The starting design is an antibody Fv modelled against a rhodanese domain-containing protein from Candidatus Cloacimonadota, with heavy-chain CDR-H2 lying across a hydrophobic patch and CDR-H3 reaching into a polar region nearby. All structures and changes in binding here come from computation, not measurement. Residues are numbered sequentially along each chain.

Target: MDREGIINNFTPNEINDYIQTNHNIKDYMIIDLRSPANCRKNRLSNALNINYNDENFEIELEKLDKNRVYLIYCSWDAKSDIASEMMADLGFAKIIRMIGGISAWHKDDFLLEHDE

Starting design: VH: EVQLVESGAEVKKPGASVKVSCKASGYTDTDAIIHWVRQAPGQRLEWMGWIDDLRGYTKYSQKFQDRVTITRDTSASTAYMELSSLRSEDTAIYYCARWDLGDDIDDPNYPPDEVAYWGQGTLVTVSS VL: QSALTQPASVSGSPGQSITISCTGTSSDVGGYKVVSWFQQHPGKAPKLMLYDEFSASSGVSSRFSGSKSGNTASLTISGLQAEDEADYYCSSYTPHIIFVFGGGTKLTVL

Predicted structure:
């Protein structure tokens, strides 16, 4: 029941490298754990919004294919840290958590997608 | 305004247990992490663990994991920390601290206007 | 059981600026980890002053600012005032889901 290898903590640079290397494979998903309002303001490209604060959060996670790789982030670290532990408990095979969240991604000037 | 009220001071004998409560008032049902932190006289702050208020996930410091249990009662807006097998070196002030996990603190484009709220502290004295 | 390293004490005169350092490792302070700063007056609960580079509330003076370089975070207090005399703690949230506190720095205003 070791979480090692299931939950992996990547820097924004490592996340960006992963995305660039794997964009053709379609066997990973990016999850933005923030509110819909924050996700509309900016997000990583192709991120799916699953709001951590939603009372149905665990139900929405249960709908996902647990054999895929999930890149998850919040604004900083707390929500994604808890979510990664929850996803591991739910049987997800591989979780990649972005250290420092979208805030660190933004500080490093990586690409952000916006709604107007 | 969020306020955290901790239970009253306790005097315990070595080997006993203590359960400190932390009741929150004046807030909505926003998800939060409730931390427990202690401070022995003249010593640094020492993190003991946290509980996720919404879902009850817990984490414990390695030092305390065998003796501490953190729980909550969502209907009473109250978190609890229980420390067992007390020793004289467990004499300390025990604080709860609430960190909101709301959208504003998570938004890199807007400075957070939420803060960590601390209880007043509960003095636990362990003496024979 | 890592701890963040802070100087035991610092001092300054009213009106001066002072800086308190908080040194850890790449796994707690370094990289993209959030470093928070707490002020504690004698007999009082700690008060969150900074969450990363942001003031925690409208009641926290803009005289308090934070920065990070490598594995060292710094709290700078400008325009030092008598009421700033207190203990100051840094903390970091680690990927192993634990908070790590610094040893605390006693600030004396002379």
């Amino acid at each position: 029941m070791d979480r090692e290898g299931i939950i992996n903590n990547f820097t924004p640079n490592e996340i960006n490298d992963y995305i660039q290397t794997n964009h053709n494979i379609k066997d990973y998903m990016i999850i933005d754990l923030r509110s819909p309002a924050n996700c509309r303001k900016n997000r990583l490209s192709n991120a799916l919004n699953i709001n951590y604060n939603d009372e149905n959060f665990e139900i929405e996670l249960e709908k996902l294919d647990k054999n895929r790789v999930y890149l998850i982030y919040c604004s900083w670290d707390a929500k994604s840290d808890i979510a990664s532990e929850m996803m591991a408990d739910l049987g997800f095979a591989k979780i990649i958590r972005m250290i420092g969240g979208i805030s660190a991604w933004h500080k490093d000037d990586f690409l952000l997608e916006h709604d107007e | 305004e969020v306020q955290l009220v901790e239970s009253g001071a306790e005097v315990k004998k070595p080997g006993a247990s203590v359960k400190v409560s932390c009741k929150a008032s004046g807030y909505t049902d926003t998800d939060a992490i409730i931390h427990w932190v202690r401070q022995a006289p003249g010593q640094r702050l020492e993190w003991m663990g946290w509980i996720d208020d919404l879902r009850g996930y817990t984490k414990y410091s390695q030092k305390f994991q065998d003796r501490v249990t953190i729980t909550r009662d969502t209907s009473a807006s109250t978190a609890y920390m229980e420390l067992s097998s007390l020793r004289s070196e467990d004499t300390a002030i025990y604080y709860c601290a609430r960190w909101d996990l709301g959208d504003d603190i998570d938004d890199p484009n807007y400075p957070p206007d939420e803060v960590a709220y601390w209880g007043q502290g509960t003095l636990v004295t362990v003496s024979s | 059981q890592s701890a963040l390293t802070q100087p035991a004490s610092v001092s300054g005169s009213p009106g001066q600026s002072i800086t308190i350092s908080c040194t850890g490792t790449s796994s707690d302070v370094g990289g993209y980890k959030v470093v928070s700063w707490f002020q504690q007056h004698p007999g009082k609960a700690p008060k969150l002053m900074l969450y990363d580079e942001f003031s925690a509330s409208s009641g926290v003076s803009s005289r308090f600012s934070g920065s990070k370089s490598g594995n060292t975070a710094s709290l700078t207090i400008s325009g030092l005032q008598a009421e700033d005399e207190a203990d100051y703690y840094c903390s970091s949230y680690t990927p192993h889901i634990i908070f790590v506190f610094g040893g605390g720095t006693k600030l004396t205003v002379l």

Heavy-chain W50, R55 and Y57 cover the patch, which the target builds from Y52, F57, I82 and M86. In CDR-H3, heavy-chain D106 and D107 form salt bridges with target K79 and K41. Light-chain Y32, V34, Y93 and I97 extend the footprint.

The first step, heavy-chain R55Y+I105F+D106L+D113N, is predicted to outperform the starting design. In CDR-H2, Y55 keeps the arginine's packing on target Y52, F57 and M86 and its hydrogen bond to the Y52 backbone, but not the bond to D54. In CDR-H3, F105 only grazes the target, L106 gives up the salt bridge to target K79, and N113 makes no lasting contact. A ring may suit the hydrophobic patch better than a charged chain, though no one substitution can take the credit. All four carry forward.

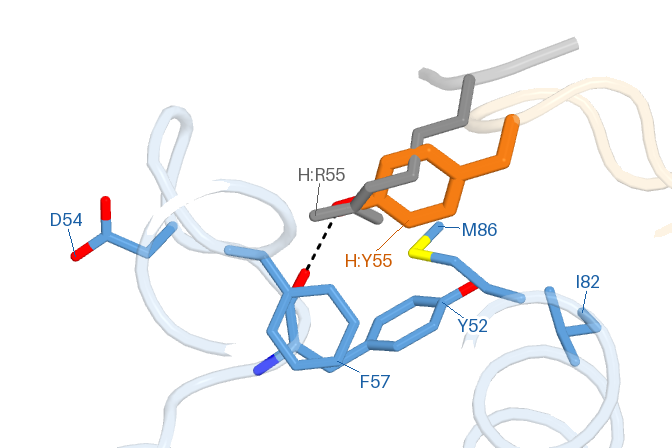
Heavy-chain R55Y beside target Y52, F57 and M86, with the old side chain gray, the new one orange and target residues blue. Here and below, any dashes link polar atoms that lie close in one sampled model; the text counts only contacts that most of the models share.

For heavy-chain I33E plus light-chain Y32Q, predicted binding is much lower than for the best design so far. Heavy-chain I33 had brushed target A78, and light-chain Y32 had packed against target A104 and K107. The variant has no reliable pose, so I can only suspect the charge introduced near an alanine, the lost ring, or both.

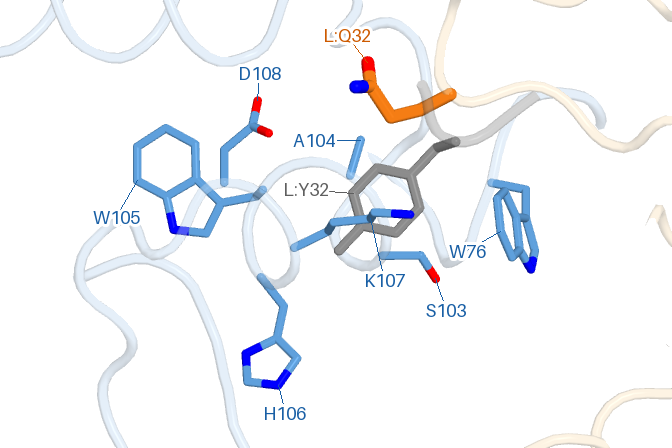
Light-chain Y32Q, laid onto the earlier pose, near target A104 and K107.

Heavy-chain Y55R plus light-chain P95R should come out behind the best design so far. The restored arginine regains its bond to the target D54 backbone but does not pack on Y52. In CDR-L3, the proline's backbone bond to target R97 and its packing on I99 both disappear. Either loss of packing could matter.

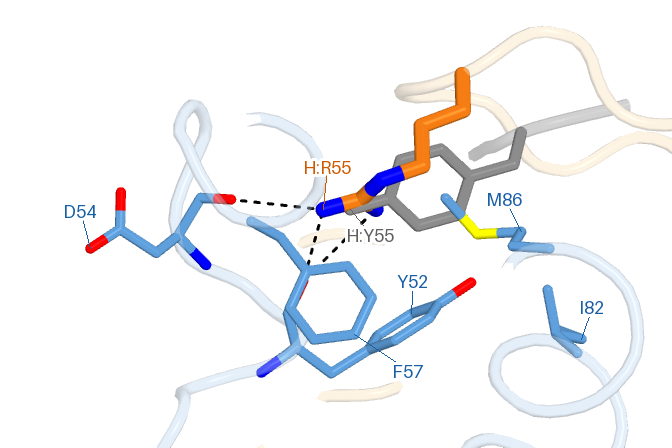
Heavy-chain Y55R among target Y52, D54, F57 and M86.

Heavy-chain Y55F+F105I seems, in the model, to hurt binding. Phenylalanine covers the same target residues as tyrosine but has no hydroxyl to bond with the target Y52 backbone. I105 loses the phenylalanine's faint contacts, and heavy-chain D31 lets go of target N53. The hydroxyl and the ring at 105 are both candidates.

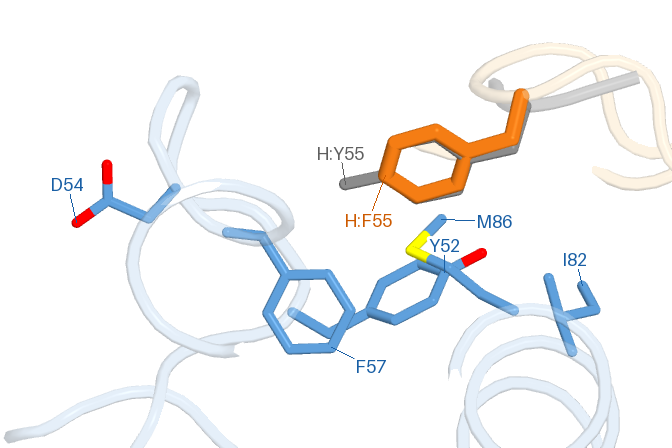
Heavy-chain Y55F against target Y52, F57 and M86.

Heavy-chain W50N+D52L+F105Q is predicted to underperform the best design so far by a wide margin. N50 loses the tryptophan's packing on target I82, although L52 still meets that residue, and Q105 stays marginal. Heavy-chain Y55 also comes off target F57. Thinner cover over the hydrophobic patch is a plausible cause.

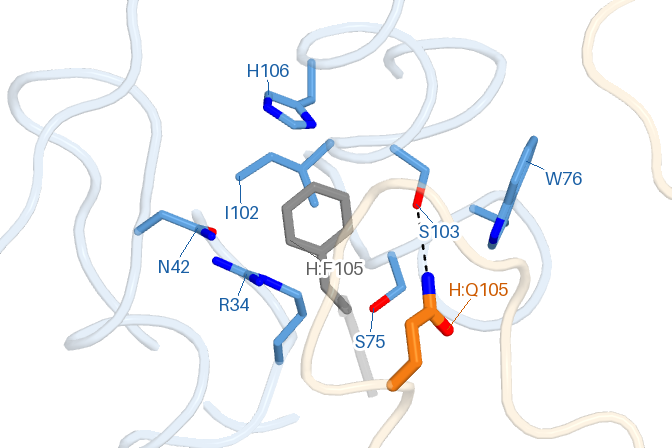
Heavy-chain F105Q near target S75, W76 and S103.

With heavy-chain Y55I+L101D, computed binding is far lower. The tyrosine had spanned target Y52, F57 and M86, and the CDR-H3 leucine had rested on target A78. No trustworthy pose emerges, but isoleucine lacks the ring's reach, and aspartate is a poor chemical partner for an alanine.

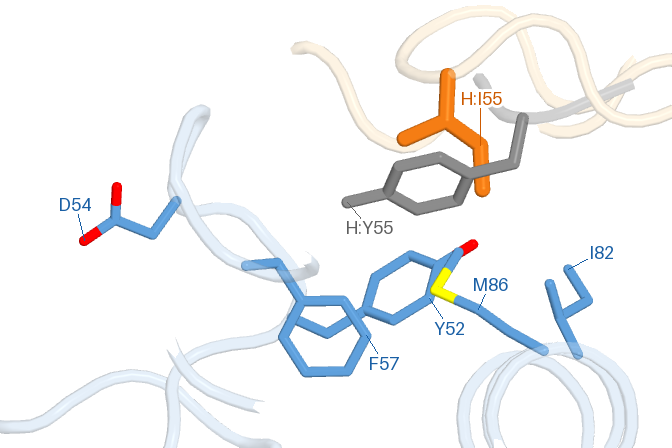
Heavy-chain Y55I with target Y52, F57 and M86.

Heavy-chain Y55E+P108V is expected to finish far behind the best design so far, and its pose is uncertain too. P108 had hardly reached target H106, though it may shape CDR-H3. Glutamate at 55 would bring a negative charge to the hydrophobic patch, close to target D54 and E58, which looks unfavorable.

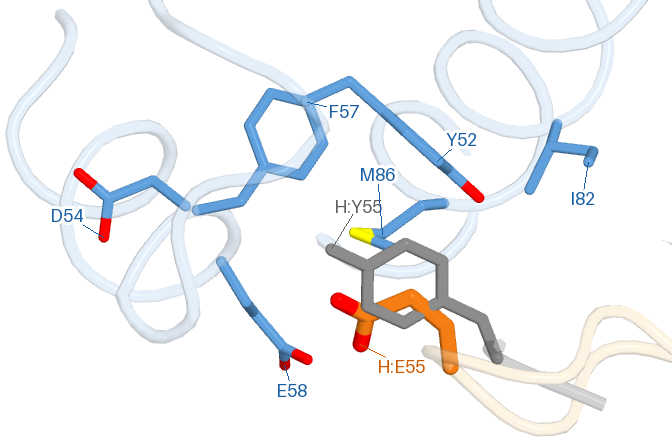
Heavy-chain Y55E near target Y52, D54, F57 and E58.

Heavy-chain D52I+F105S plus light-chain H96Q appears to weaken predicted binding. I52 packs on target I82 as the aspartate did, but heavy-chain W50 no longer does, perhaps displaced by the branched side chain. S105 makes no lasting contact, and light-chain Q96 trades glancing contacts with target N9 and D81 for one with E85.

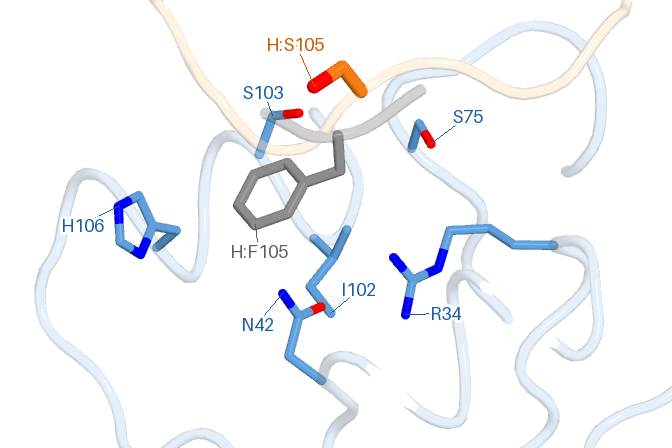
Heavy-chain F105S near target S75, I102 and S103.

Heavy-chain Y55D plus light-chain G31Y+V34P ranks far below the best design so far in the prediction. It removes the ring from the patch and, in CDR-L1, the valine that lay on target W76, while G31 had no stable contact. Without a dependable pose, I cannot separate the acid at 55 from a possible distortion of CDR-L1.

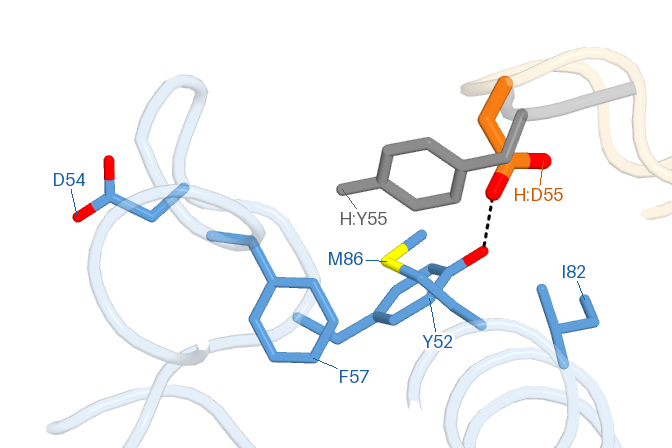
Heavy-chain Y55D with target Y52, D54, F57 and M86.

For heavy-chain Y57R plus light-chain Y32K, modelled binding is much weaker. Heavy-chain Y57 had lain along target I82, E85 and M86 and hydrogen-bonded to D89. Arginine might seem a good partner for those acids, yet the variant finds no convincing pose. Both rings are gone, and the light-chain lysine could also be repelled by target K107.

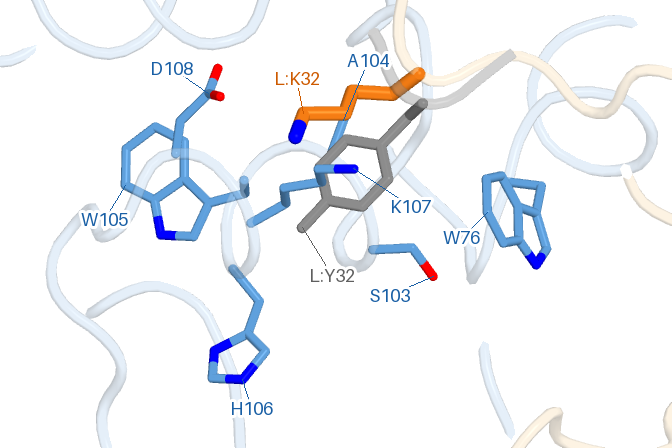
Light-chain Y32K, laid onto the earlier pose, near target A104 and K107.

Heavy-chain D31F+D52G+Y55W+Y57F should land well behind the best design so far. The pose shifts. W55 keeps the packing on the patch but not the backbone bond, F31 replaces a hydrogen bond to target N53 with packing, and G52 loses target I82. Heavy-chain F57 retains only I82, giving up target E85, M86 and D89. Aromatic bulk alone is apparently not enough.

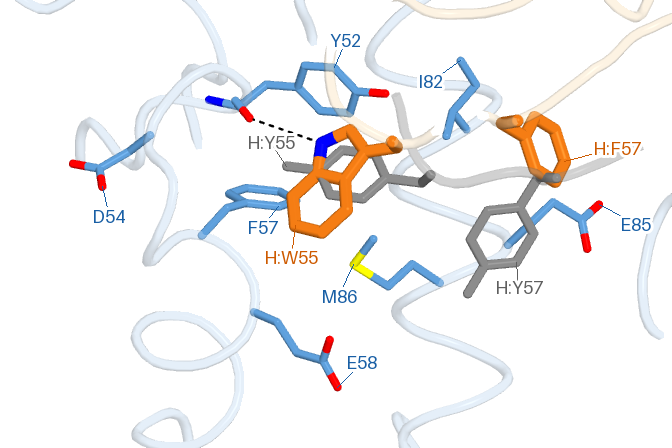
Heavy-chain Y55W and Y57F over target Y52, F57, I82, E85 and M86.

Heavy-chain D103N+F105L looks harmful to predicted binding. The aspartate's hydrogen bond to target S75 is lost, leaving the asparagine just brushing K79, and L105 has no consistent contact. With target K41 and K79 nearby, a negative charge at 103 may be useful, though the ring at 105 is removed at the same time.

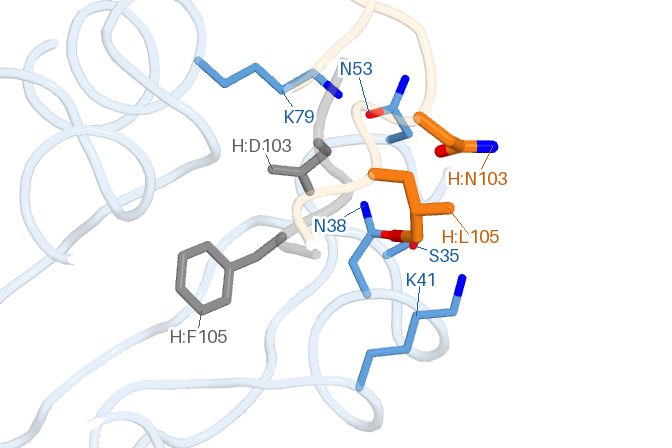
Heavy-chain D103N and F105L near target N38, K41 and K79, with the old binder laid onto the new pose.

Heavy-chain Y57F+D103N+P111G is computed to fall far short of the best design so far. Phenylalanine at 57 again loses target M86 and D89, N103 loses the bond to target S75, and heavy-chain Y55 slips off target F57. Position 111 has no stable contact either way, though glycine could loosen the loop. New contacts with target H106 and D77 apparently do not compensate.

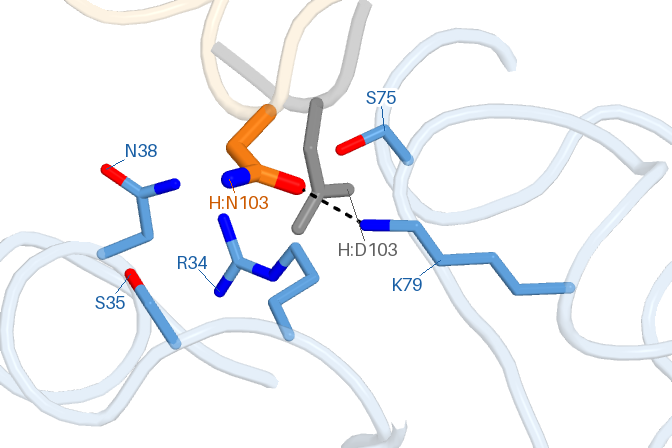
Heavy-chain D103N near target S35, S75 and K79.

With heavy-chain D52F plus light-chain Y32W, predicted binding drops sharply. F52 packs on target Y52 as well as I82, but the pose moves, heavy-chain L54 leaves target Y52, and heavy-chain Y55 leaves target F57. Light-chain W32 keeps none of the tyrosine's packing. The larger side chains may simply not fit the earlier arrangement.

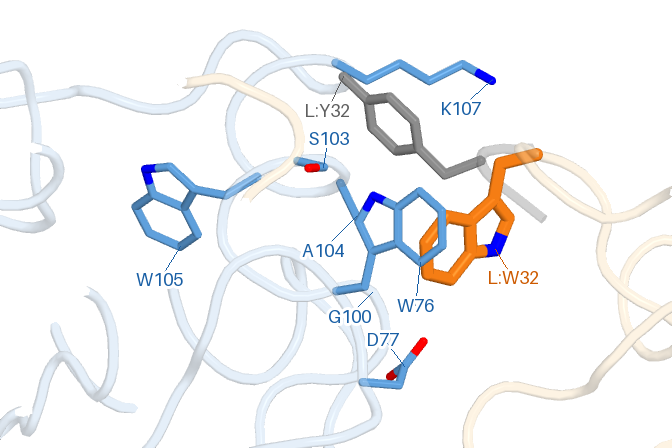
Light-chain Y32W near target W76, A104 and K107.

Heavy-chain D52S+Y110A plus light-chain E53D is expected to come out far ahead of the best design so far. S52 only skims target Y52 and I82, A110 grazes target W76, and light-chain position 53 has no stable contact before or after. Heavy-chain D31 switches from target N53 to bonding and packing with Y52, and heavy-chain T30 meets N53, while Y55 loses its backbone bond. These contacts hardly explain so large a gain, although removing a charge beside target I82 may help. All three substitutions are kept.

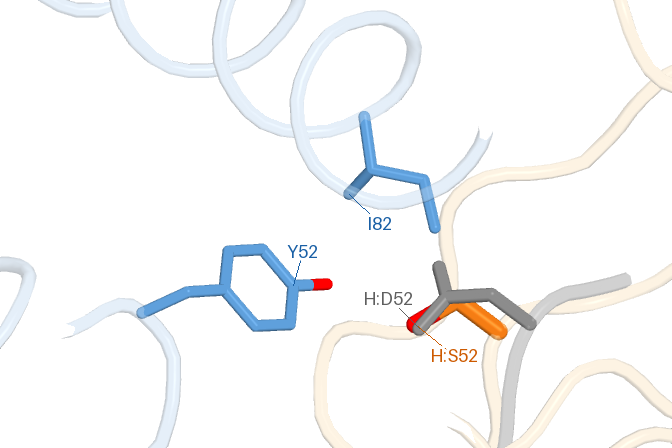
Heavy-chain D52S beside target Y52 and I82.

Heavy-chain Y55R+F105Y+P108R plus light-chain Y32P seems to reduce modelled binding relative to this new best. R55 actually contacts more of the patch than the tyrosine does here, and Y105 remains marginal. However, R108 loses the proline's backbone bond to target S103, neighboring CDR-H3 residues lose bonds to target K41 and H106, and light-chain P32 no longer packs on target A104. The cost may therefore lie outside position 55.

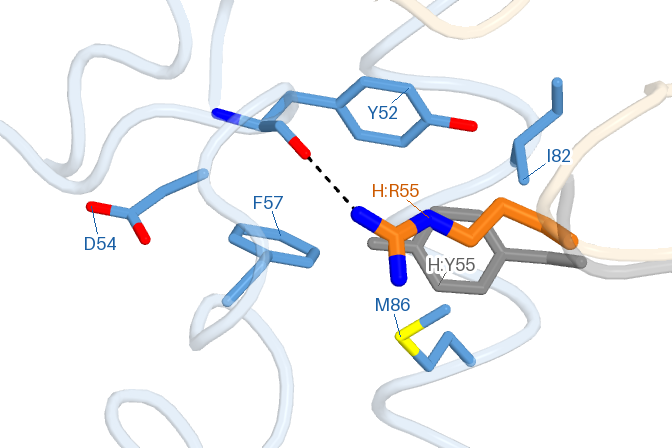
Heavy-chain Y55R over target Y52, F57, I82 and M86.

Heavy-chain I33L+G102P is predicted to outperform the best design so far. The pose shifts, and P102 exchanges the glycine's backbone bond to target K79 for packing on W76, while L33 touches target I82 more lightly than the isoleucine did. Heavy-chain T30 now hydrogen-bonds to target N53 and K79, and Y55 recovers its backbone bond. Proline may steady CDR-H3 in a useful shape, but its effect is not isolated. Both substitutions are kept.

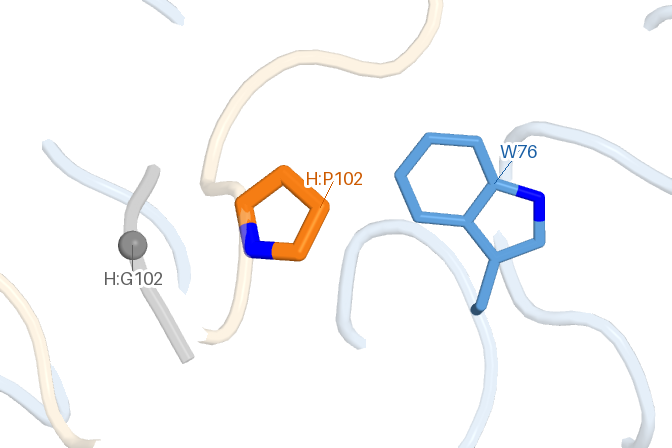
Heavy-chain G102P beside target W76, with the old binder laid onto the new pose.

That design is the best overall, with a confidently modelled interface and predicted binding far better than at the start. It carries heavy-chain I33L+D52S+R55Y+G102P+I105F+D106L+Y110A+D113N and light-chain E53D.

Final design: VH: EVQLVESGAEVKKPGASVKVSCKASGYTDTDALIHWVRQAPGQRLEWMGWISDLYGYTKYSQKFQDRVTITRDTSASTAYMELSSLRSEDTAIYYCARWDLPDDFLDPNAPPNEVAYWGQGTLVTVSS VL: QSALTQPASVSGSPGQSITISCTGTSSDVGGYKVVSWFQQHPGKAPKLMLYDDFSASSGVSSRFSGSKSGNTASLTISGLQAEDEADYYCSSYTPHIIFVFGGGTKLTVL

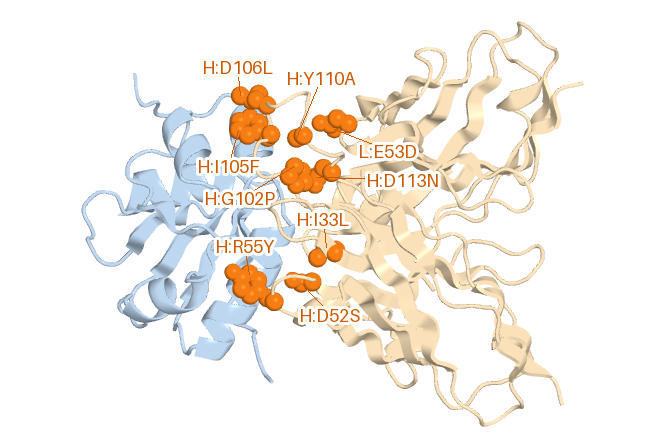
The whole final complex, with the target pale blue, the binder pale orange and side chains that differ from the start shown as orange spheres.

For this target, the predictions favor aromatic cover over the patch of Y52, F57, I82 and M86. Heavy-chain W50 supplies a broad face, while the tyrosines at heavy-chain 55 and 57 combine packing with hydrogen bonds to the target Y52 backbone and D89. Beside them, small, polar serine at heavy-chain 52 accompanies the largest gain, and heavy-chain T30 and D31 bond to the patch's edge at target N53 and Y52.

From CDR-H3, the final model favors acids for the target's lysines and nonpolar groups for its W76. Heavy-chain D103 pairs with target K79 and bonds to S35 and N38, while heavy-chain D104 pairs with target K41. Heavy-chain P102 and F105 pack on W76, with the once marginal F105 also lying against target I102, S103 and H106. Light-chain D52 meets W76 too, and light-chain P95, H96 and I97 add contacts around target R97, D81 and A78.

The predictions argue against acids or isoleucine at heavy-chain 55, giving up the tyrosine at heavy-chain 57, large hydrophobic side chains at heavy-chain 52, and neutralizing heavy-chain D103. Variants that replace heavy-chain F105 or light-chain Y32 also consistently rank lower. Every substitution is made alongside others, so these are patterns across combinations, and the worth of any single change remains an inference.